# Changing a minibinder against a bacterial nucleoid-associated protein

The starting design is a 91-residue minibinder that lays its first and third helices against a bacterial nucleoid-associated protein.

Target: MFDQLKKMAELKKIQDSFKKELITIEKNGVRVVMNGNFEVQEINLNESLSKEVQEKILIQCLNEAKDNIQKTLAKNLMSSGFSF

Starting design: DDDDIDEMIKTAITLAKTLAKVVFYLVRKSGGDKRGAYIRLLKQLIRIIKRAEKIGKGDKSPDTKEEMADLVVELLRIVRELIRAARDDDD

Backbone model:
């Protein structure tokens, strides 16, 4: 029982450290914020752009945010800088 | 008590999916024996996700708690193996 609680706390600590990572991508006034669990936190659109252009830029921002989060988490693992 | 099991399941699935995405990136950036090691870890993470989802669909019994405890231990072991593998890439 105590060992189970300790293991769950350790797992939760790892998850929380990933959530602390934030990446912001902004292109032509379109902005996306994504956290280390690949959850989109914020989207801001530029309404002066046409719908088609906004959609294209948003796709670019989302994919770039995903790639940057992957890199950041991999670098954190390599540095052994995680506080587990 | 049933809420605790659901939280464990959510946490394990979320972390395992996040780690799988990170390991997939490492597979793409590595070669040779290192790529093989990351592929093995990716397969283990996929199995963890499937096990956690299956447990989440079943009845929440004392046996379910034990199964989740075992799964959490296994996931933590995979994390430690991943850290070790990533450090070996760094020379």
């Amino acid at each position: 029982m105590f060992d189970q609680l300790k293991k769950m706390a350790e797992l939760k600590k790892i998850q929380d450290s990933f959530k602390k990572e934030l990446i912001t991508i902004e292109k032509n006034g379109v902005r996306v914020v994504m956290n280390g669990n690949f959850e989109v936190q914020e989207i801001n659109l530029n309404e002066s752009l046409s719908k088609e252009v906004q959609e294209k830029i948003l796709i670019q921002c989302l994919n770039e945010a995903k790639d940057n989060i992957q890199k950041t988490l991999a670098k954190n693992l390599m540095s052994s800088g995680f506080s587990f | 008590d049933d809420d605790d099991i659901d939280e464990m399941i959510k946490t394990a699935i979320t972390l395992a999916k996040t780690l799988a995405k990170v390991v997939f990136y490492l597979v793409r950036k590595s070669g040779g024996d290192k790529r093989g090691a990351y592929i093995r870890l990716l397969k283990q993470l996929i199995r963890i996700i499937k096990r956690a989802e299956k447990i989440g669909k079943g009845d929440k019994s004392p046996d379910t708690k034990e199964e989740m405890a075992d799964l959490v231990v296994e996931l933590l072991r995979i994390v430690r193996e991943l850290i070790r593998a990533a450090r070996d890439d760094d020379d």

Binder helix 1 runs from the target's Met8 and Leu11, past Phe18 and the loop residue Phe38, to Gln70 and Ala74. Helix 3 meets the target's Lys7, Glu10, Ile14 and Leu77. All structures and binding outcomes here are computed predictions, and none comes from an assay.

Each mutant is built on the template, the best design so far, and is discarded unless it improves on it. Residues are the binder's unless assigned to the target.

## L15S/Y25E/L76T

Problem: Leu15 touches target Leu11, Ile14 and Phe18; Tyr25, target Gln70, Lys71 and Ala74; Leu76, target Lys7, Glu10 and Leu11. With L15S/Y25E/L76T, would the binder hold on more firmly?

Solution: No, far less firmly, by prediction. No reliable complex emerges, probably because polar replacements strip away hydrophobic surface.

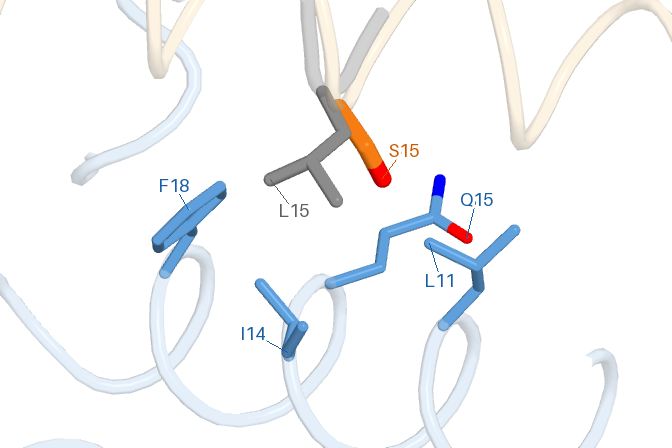
L15S beside target Leu11, Ile14 and Phe18, with the old side chain gray, the new one orange and target residues blue. Each close-up shows one of several predicted models, with close polar atoms joined by dashes; only those that persist from model to model count as bonds in the text.

## T14E/V72A/V79Y

Problem: Thr14 touches target Asn37; Val72, target Lys7 and Leu11; Val79, target Ile14. Does T14E/V72A/V79Y retain less affinity than the template?

Solution: No, it is predicted to hold more, and becomes the template. Glu14 hydrogen-bonds to target Gln15, despite sitting near the target's like-charged Glu39. Ala72 keeps target Leu11, while Tyr79 keeps target Ile14 and hydrogen-bonds to the target's Phe82 backbone. The added bonds may explain the gain.

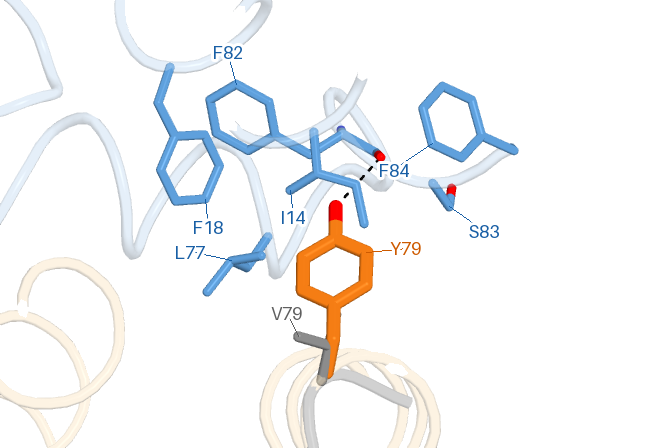
V79Y near target Ile14, Leu77 and Phe82.

## Y25W/A72P/L75K

Problem: Tyr25 lies along target Gln70, Lys71 and Ala74, while Ala72 and Leu75 meet target Leu11. True or false: Y25W/A72P/L75K would favor binding.

Solution: False; it is predicted to disfavor binding strongly, with no dependable placement. Proline may disrupt helix 3, and lysine brings charge to a hydrophobic contact.

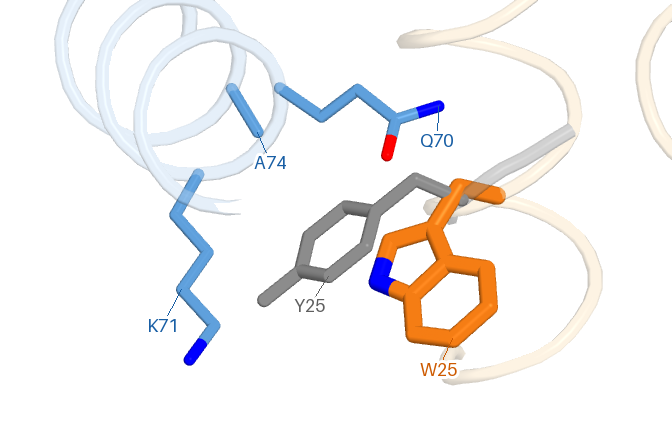
Y25W laid onto the template's pose, beside target Gln70, Lys71 and Ala74.

## K21L/I83Y/A86Q

Problem: Lys21 touches target Phe38 and has a backbone hydrogen bond with target Gln70. Ile83 grazes target Leu77 and Ser83, and Ala86 meets target Leu77 and Met78. Predict the effect of K21L/I83Y/A86Q on complex formation.

Solution: It is predicted to be disfavored. Leu21 preserves the old contacts, Tyr83 and Tyr79 settle against target Leu77, and Gln86 trades that residue for target Ala74. These contacts do not explain the decline.

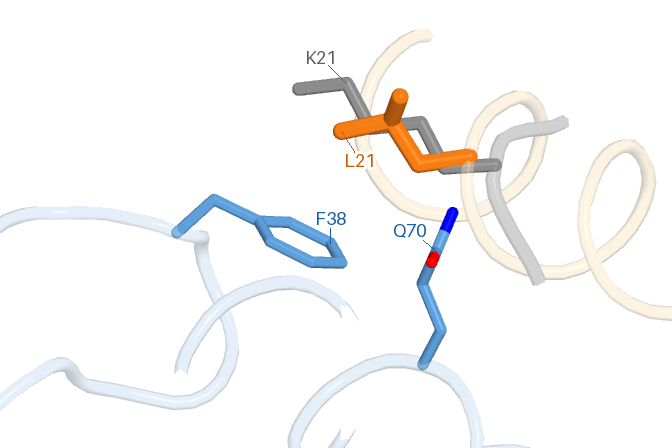
K21L beside target Phe38 and Gln70.

## M8I/Y25D

Problem: Met8 rests against the target's own Met8, and Tyr25 against target Gln70, Lys71 and Ala74. How does M8I/Y25D rate as a modification?

Solution: Very harmful, the prediction suggests, and the binder's position becomes uncertain. Short, charged aspartate probably cannot replace the ring's broad contact, though isoleucine may contribute.

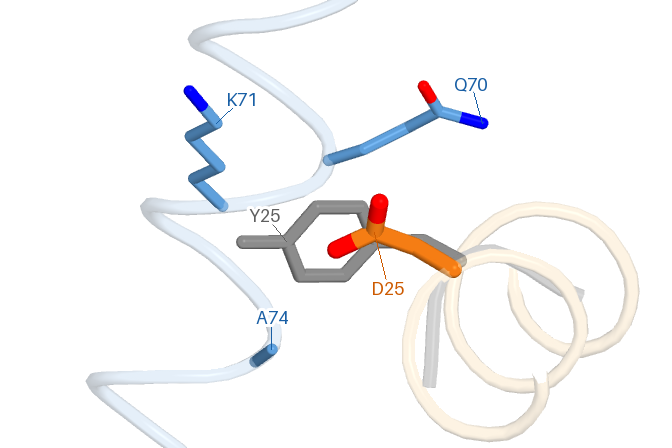
Y25D beside target Gln70, Lys71 and Ala74.

## T11L/T18V

Problem: Thr11 touches target Leu11 and Lys12. Thr18 touches target Phe18 and Phe38 and hydrogen-bonds to target Asn37. Which way does binding move with T11L/T18V?

Solution: Upward in the prediction, making this the template. Leu11 additionally reaches target Met8 and Gln15, and Val18 keeps its neighbors without the hydrogen bond. Ala72 loses target Leu11, but Glu14 escapes target Glu39. Nonpolar side chains probably suit this largely hydrophobic stretch better than threonine.

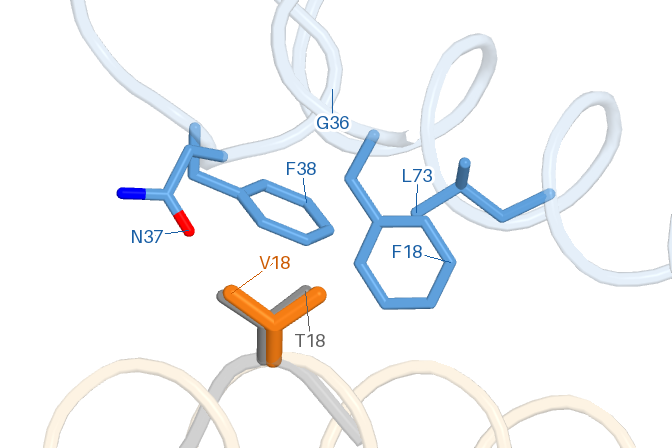
T18V among target Phe18, Asn37 and Phe38.

## A69F/I83K/A86Y

Problem: Ala69 touches target Gln4, Ile83 brushes target Leu77, and Ala86 meets target Leu77 and Met78. Would A69F/I83K/A86Y give a firmer hold?

Solution: No, a weaker one is predicted. Phe69 keeps target Gln4 and Lys83 leans on target Leu77, but Tyr86 loses that leucine and Asp89 loses target Met78. Bulk may unsettle this end of helix 3.

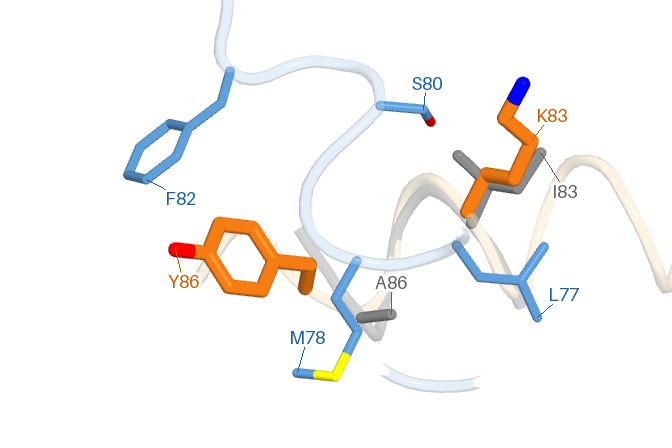
A86Y and I83K near target Leu77 and Met78.

## Y25W/A86Y

Problem: Tyr25 covers target Gln70, Lys71 and Ala74, and Ala86 meets target Leu77 and Met78. Does Y25W/A86Y retain less affinity than the template?

Solution: Yes, far less is predicted. Both positions keep their partners and Tyr86 adds target Ala74, yet Leu26 loses that alanine and Asp89 loses target Met78. The larger rings may push neighbors off the target.

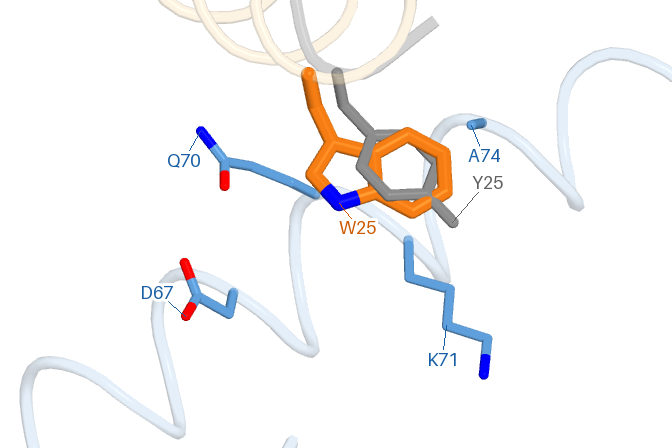
Y25W beside target Gln70, Lys71 and Ala74.

## L26R/L75W/L76I

Problem: Leu26 touches target Ala74; Leu75, target Leu11; Leu76, target Lys7, Glu10 and Leu11. True or false: L26R/L75W/L76I would favor binding.

Solution: False; predicted binding falls steeply, leaving no trustworthy arrangement. Added charge, bulk or branching could each spoil surfaces that leucine fits.

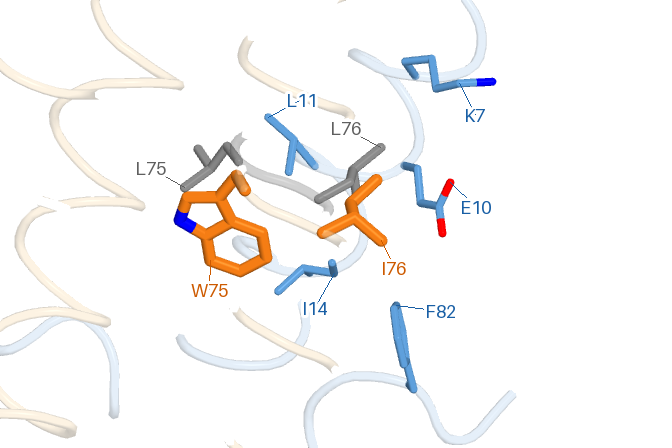
L76I and L75W near target Lys7, Glu10, Leu11 and Ile14.

## L11H/R87L/D90I

Problem: Leu11 touches target Met8, Leu11, Lys12 and Gln15. Arg87 skims target Leu77 through Ser80, and Asp90 meets target Met78. Predict how L11H/R87L/D90I affects complex formation.

Solution: It is predicted to be strongly disfavored, with no convincing docking. Polar histidine may suit the hydrophobic site poorly, though the other changes could also matter.

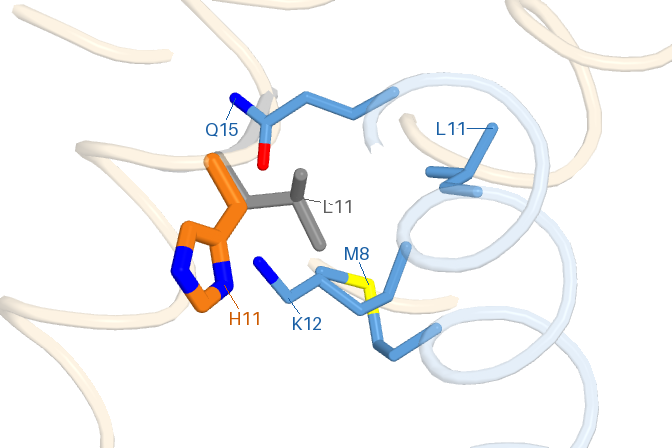
L11H laid onto the template's pose, among target Met8, Leu11, Lys12 and Gln15.

## L15F/Y25F/D89E

Problem: Leu15 touches target Leu11, Ile14 and Phe18; Tyr25, target Gln70, Lys71 and Ala74; Asp89, target Met78. Rate L15F/Y25F/D89E as a modification.

Solution: Harmful, by prediction. Both phenylalanines keep the old partners, Glu89 only grazes target Met78, and Ala72 gains target Lys7. Such small differences leave the cause unclear.

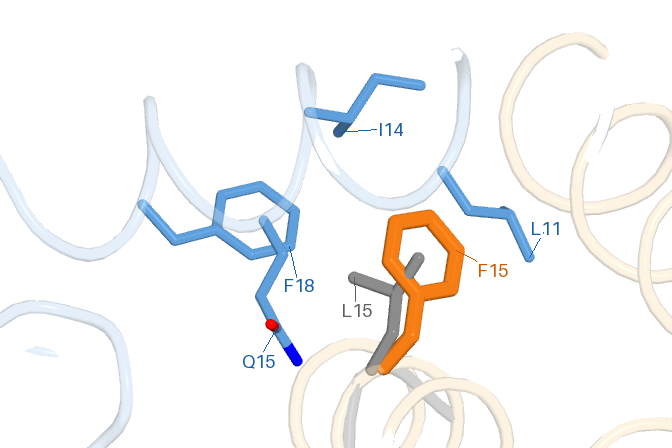
L15F beside target Leu11, Ile14 and Phe18.

## Y25W/A69F

Problem: Tyr25 lies on target Gln70, Lys71 and Ala74, and Ala69 on target Gln4. In which direction does Y25W/A69F move binding?

Solution: Downward, as modelled. Trp25 keeps the same neighbors and Phe69 adds target Asp3 and Lys7, so lost contacts are not the explanation. A large ring may gain little on that polar patch.

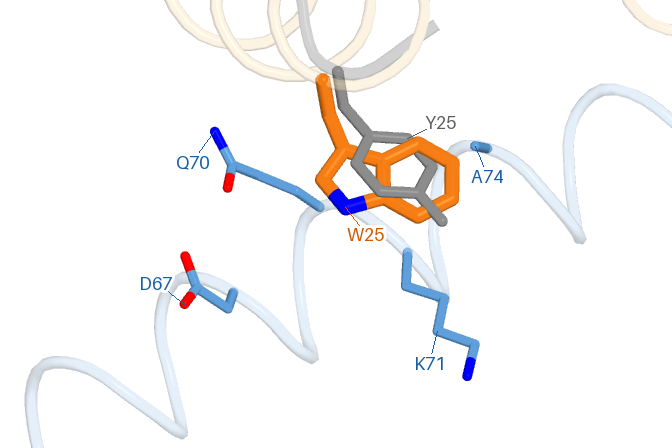
Y25W near target Asp67, Gln70, Lys71 and Ala74.

## L11S/L19A/Y79K

Problem: Leu11 touches target Met8, Leu11, Lys12 and Gln15; Leu19, target Phe18; Tyr79, target Ile14. Would L11S/L19A/Y79K tighten the hold?

Solution: No, a far looser hold is predicted, without a credible bound position. Each change gives up nonpolar surface, which probably leaves the target's hydrophobic face poorly covered.

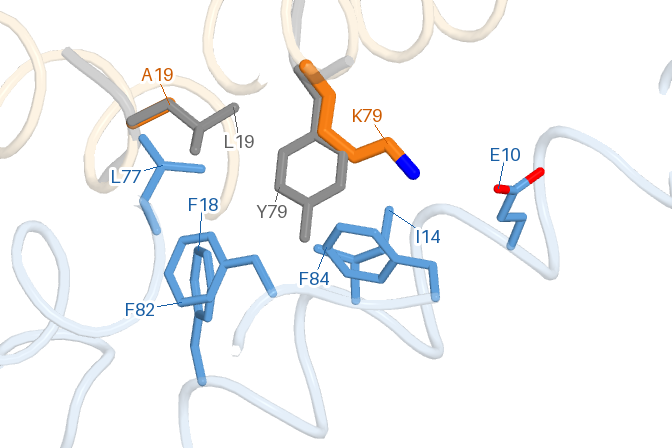
Y79K and L19A near target Ile14 and Phe18.

## L11A/E66D/A86L

Problem: Leu11 touches target Met8, Leu11, Lys12 and Gln15. Glu66 brushes target Gln4, and Ala86 meets target Leu77 and Met78. Does L11A/E66D/A86L retain less affinity?

Solution: Yes, much less is predicted. Ala11 merely skims target Lys12 and Gln15, while Asp66 and Leu86 keep their neighbors. Tyr79 gains target Leu77, but Lys21 loses its bond with target Gln70, and Tyr25 and Leu26 leave target Ala74. Helix 1 seems to loosen at both ends.

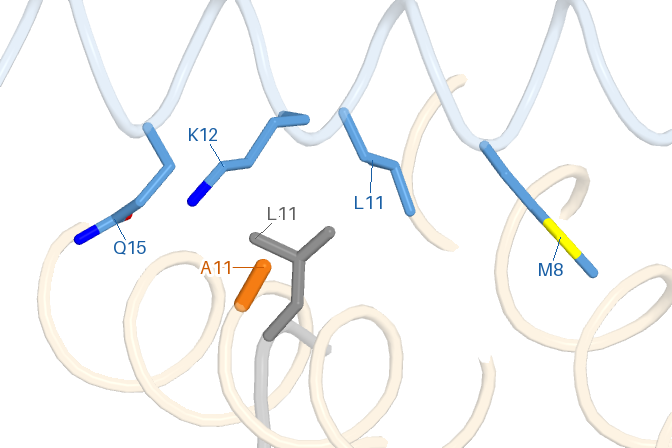
L11A among target Met8, Leu11, Lys12 and Gln15.

## L19Y/K21L/A69L

Problem: Leu19 touches target Phe18; Lys21, target Phe38 and Gln70; Ala69, target Gln4. True or false: L19Y/K21L/A69L would favor binding.

Solution: False; it is predicted to disfavor binding greatly, and the complex is poorly defined. Tyrosine may crowd target Phe18, though it is never tested alone.

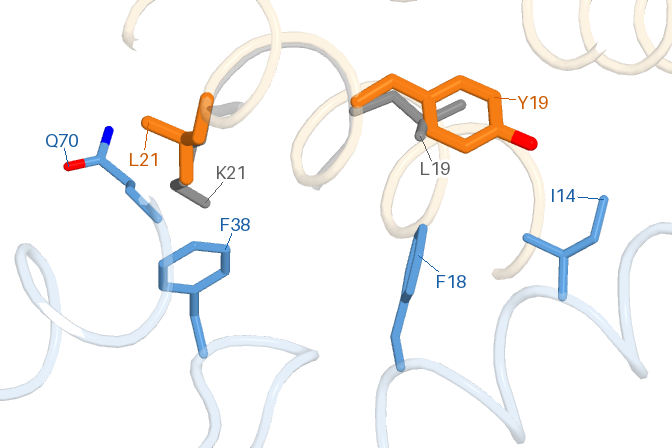
K21L and L19Y near target Phe18, Phe38 and Gln70.

## L11M/V18W/K21P

Problem: Leu11 touches target Met8, Leu11, Lys12 and Gln15; Val18, target Phe18, Asn37 and Phe38; Lys21, target Phe38 and Gln70. Predict complex formation with L11M/V18W/K21P.

Solution: It is predicted to be heavily disfavored. The binder shifts, leaving Met11 on target Ala9 and Lys12. Pro21 keeps its contacts, and Trp18 loses target Phe38 but gains target Gln15, Leu73 and a bond to the Gly36 backbone. Glu14 switches to target Lys12, and Leu15 loses target Ile14 and Phe18. Tryptophan's bulk or a proline kink may displace helix 1.

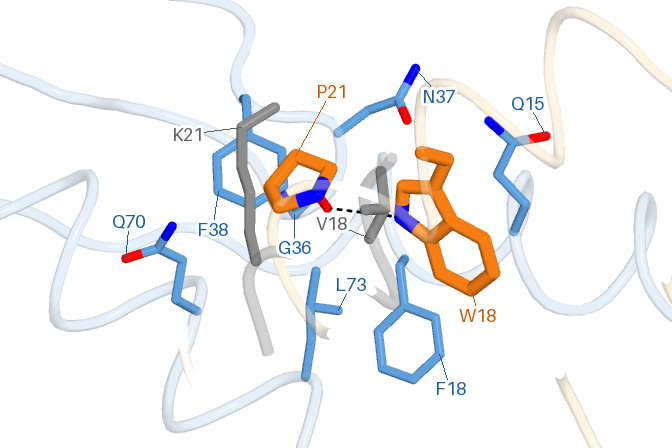
V18W and K21P near target Phe18, Asn37, Phe38 and Gln70.

## E14H/K21W/V22M

Problem: Glu14 hydrogen-bonds to target Gln15. Lys21 meets target Phe38 and Gln70, and Val22 meets target Leu73 and Ala74. How does E14H/K21W/V22M rate?

Solution: Very harmful, in the prediction. His14 touches target Gln15 and Asn37 without the hydrogen bond, Trp21 keeps the old contacts, and Met22 trades target Ala74 for target Phe18 and Leu77. The lost bond and added bulk may both cost.

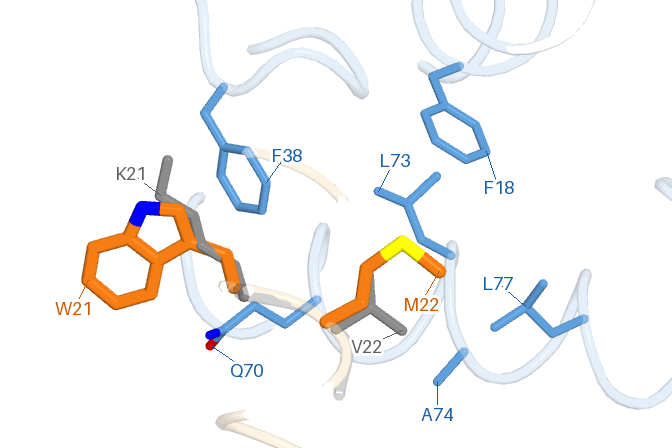
V22M and K21W near target Phe18, Phe38, Leu73 and Leu77.

## K21Q/F24E/V73D

Problem: Lys21 meets target Phe38 and Gln70, Phe24 has no lasting target contact, and Val73 touches target Lys7. Where does K21Q/F24E/V73D take binding?

Solution: Upward, by prediction, so it becomes the template. Gln21 keeps its contacts and adds a hydrogen bond to target Gln70, which Arg28 now also bonds and Glu24 grazes. Asp73 forms a salt bridge with target Lys7, and Leu15 gains target Gln15. Matching the polar rim probably helps.

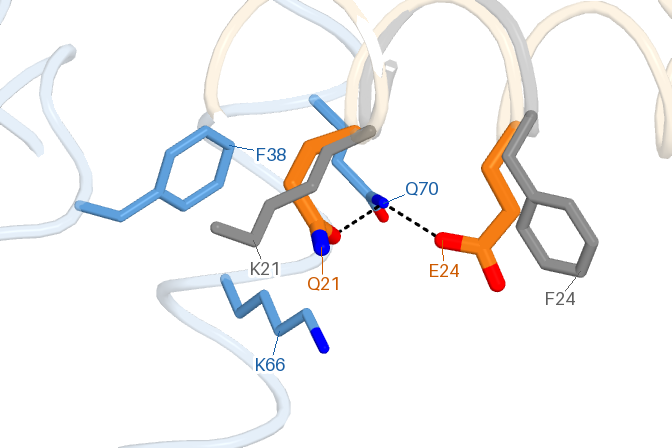
K21Q and F24E near target Phe38, Lys66 and Gln70.

## What this target wants

The best design carries T11L/T14E/T18V/K21Q/F24E/V72A/V73D/V79Y. Its modelled interface is confident, and its predicted binding is far better than the start's.

Final design: DDDDIDEMIKLAIELAKVLAQVVEYLVRKSGGDKRGAYIRLLKQLIRIIKRAEKIGKGDKSPDTKEEMADLADELLRIYRELIRAARDDDD

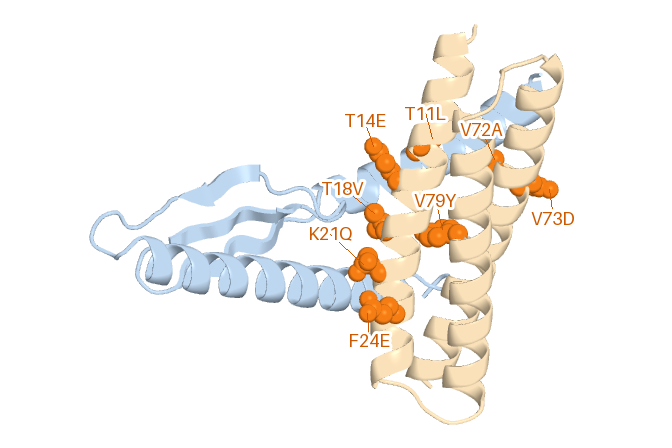
The final complex, with the target pale blue, the binder pale orange and side chains differing from the start as orange spheres.

Changes always come in groups, so individual preferences are inferred. The predictions favor a center of medium-sized hydrophobic side chains: leucines at 11, 15, 19, 75 and 76 over the target's Leu11, Ile14 and Phe18, Val18 by target Phe38, and Val22 and Leu26 by target Ala74. They favor tyrosine at 25, along target Gln70 and Lys71, and at 79, against target Ile14 and Leu77.

Around that center they favor polar partners: Glu14 for target Gln15, Gln21 and Arg28 for target Gln70, Asp73 for target Lys7, and Arg80 for target Glu10.

They argue against small or polar replacements for the central leucines, prolines within the helices, any tested substitute for Tyr25, and enlarging Val18, Val22, Ala69 or Ala86.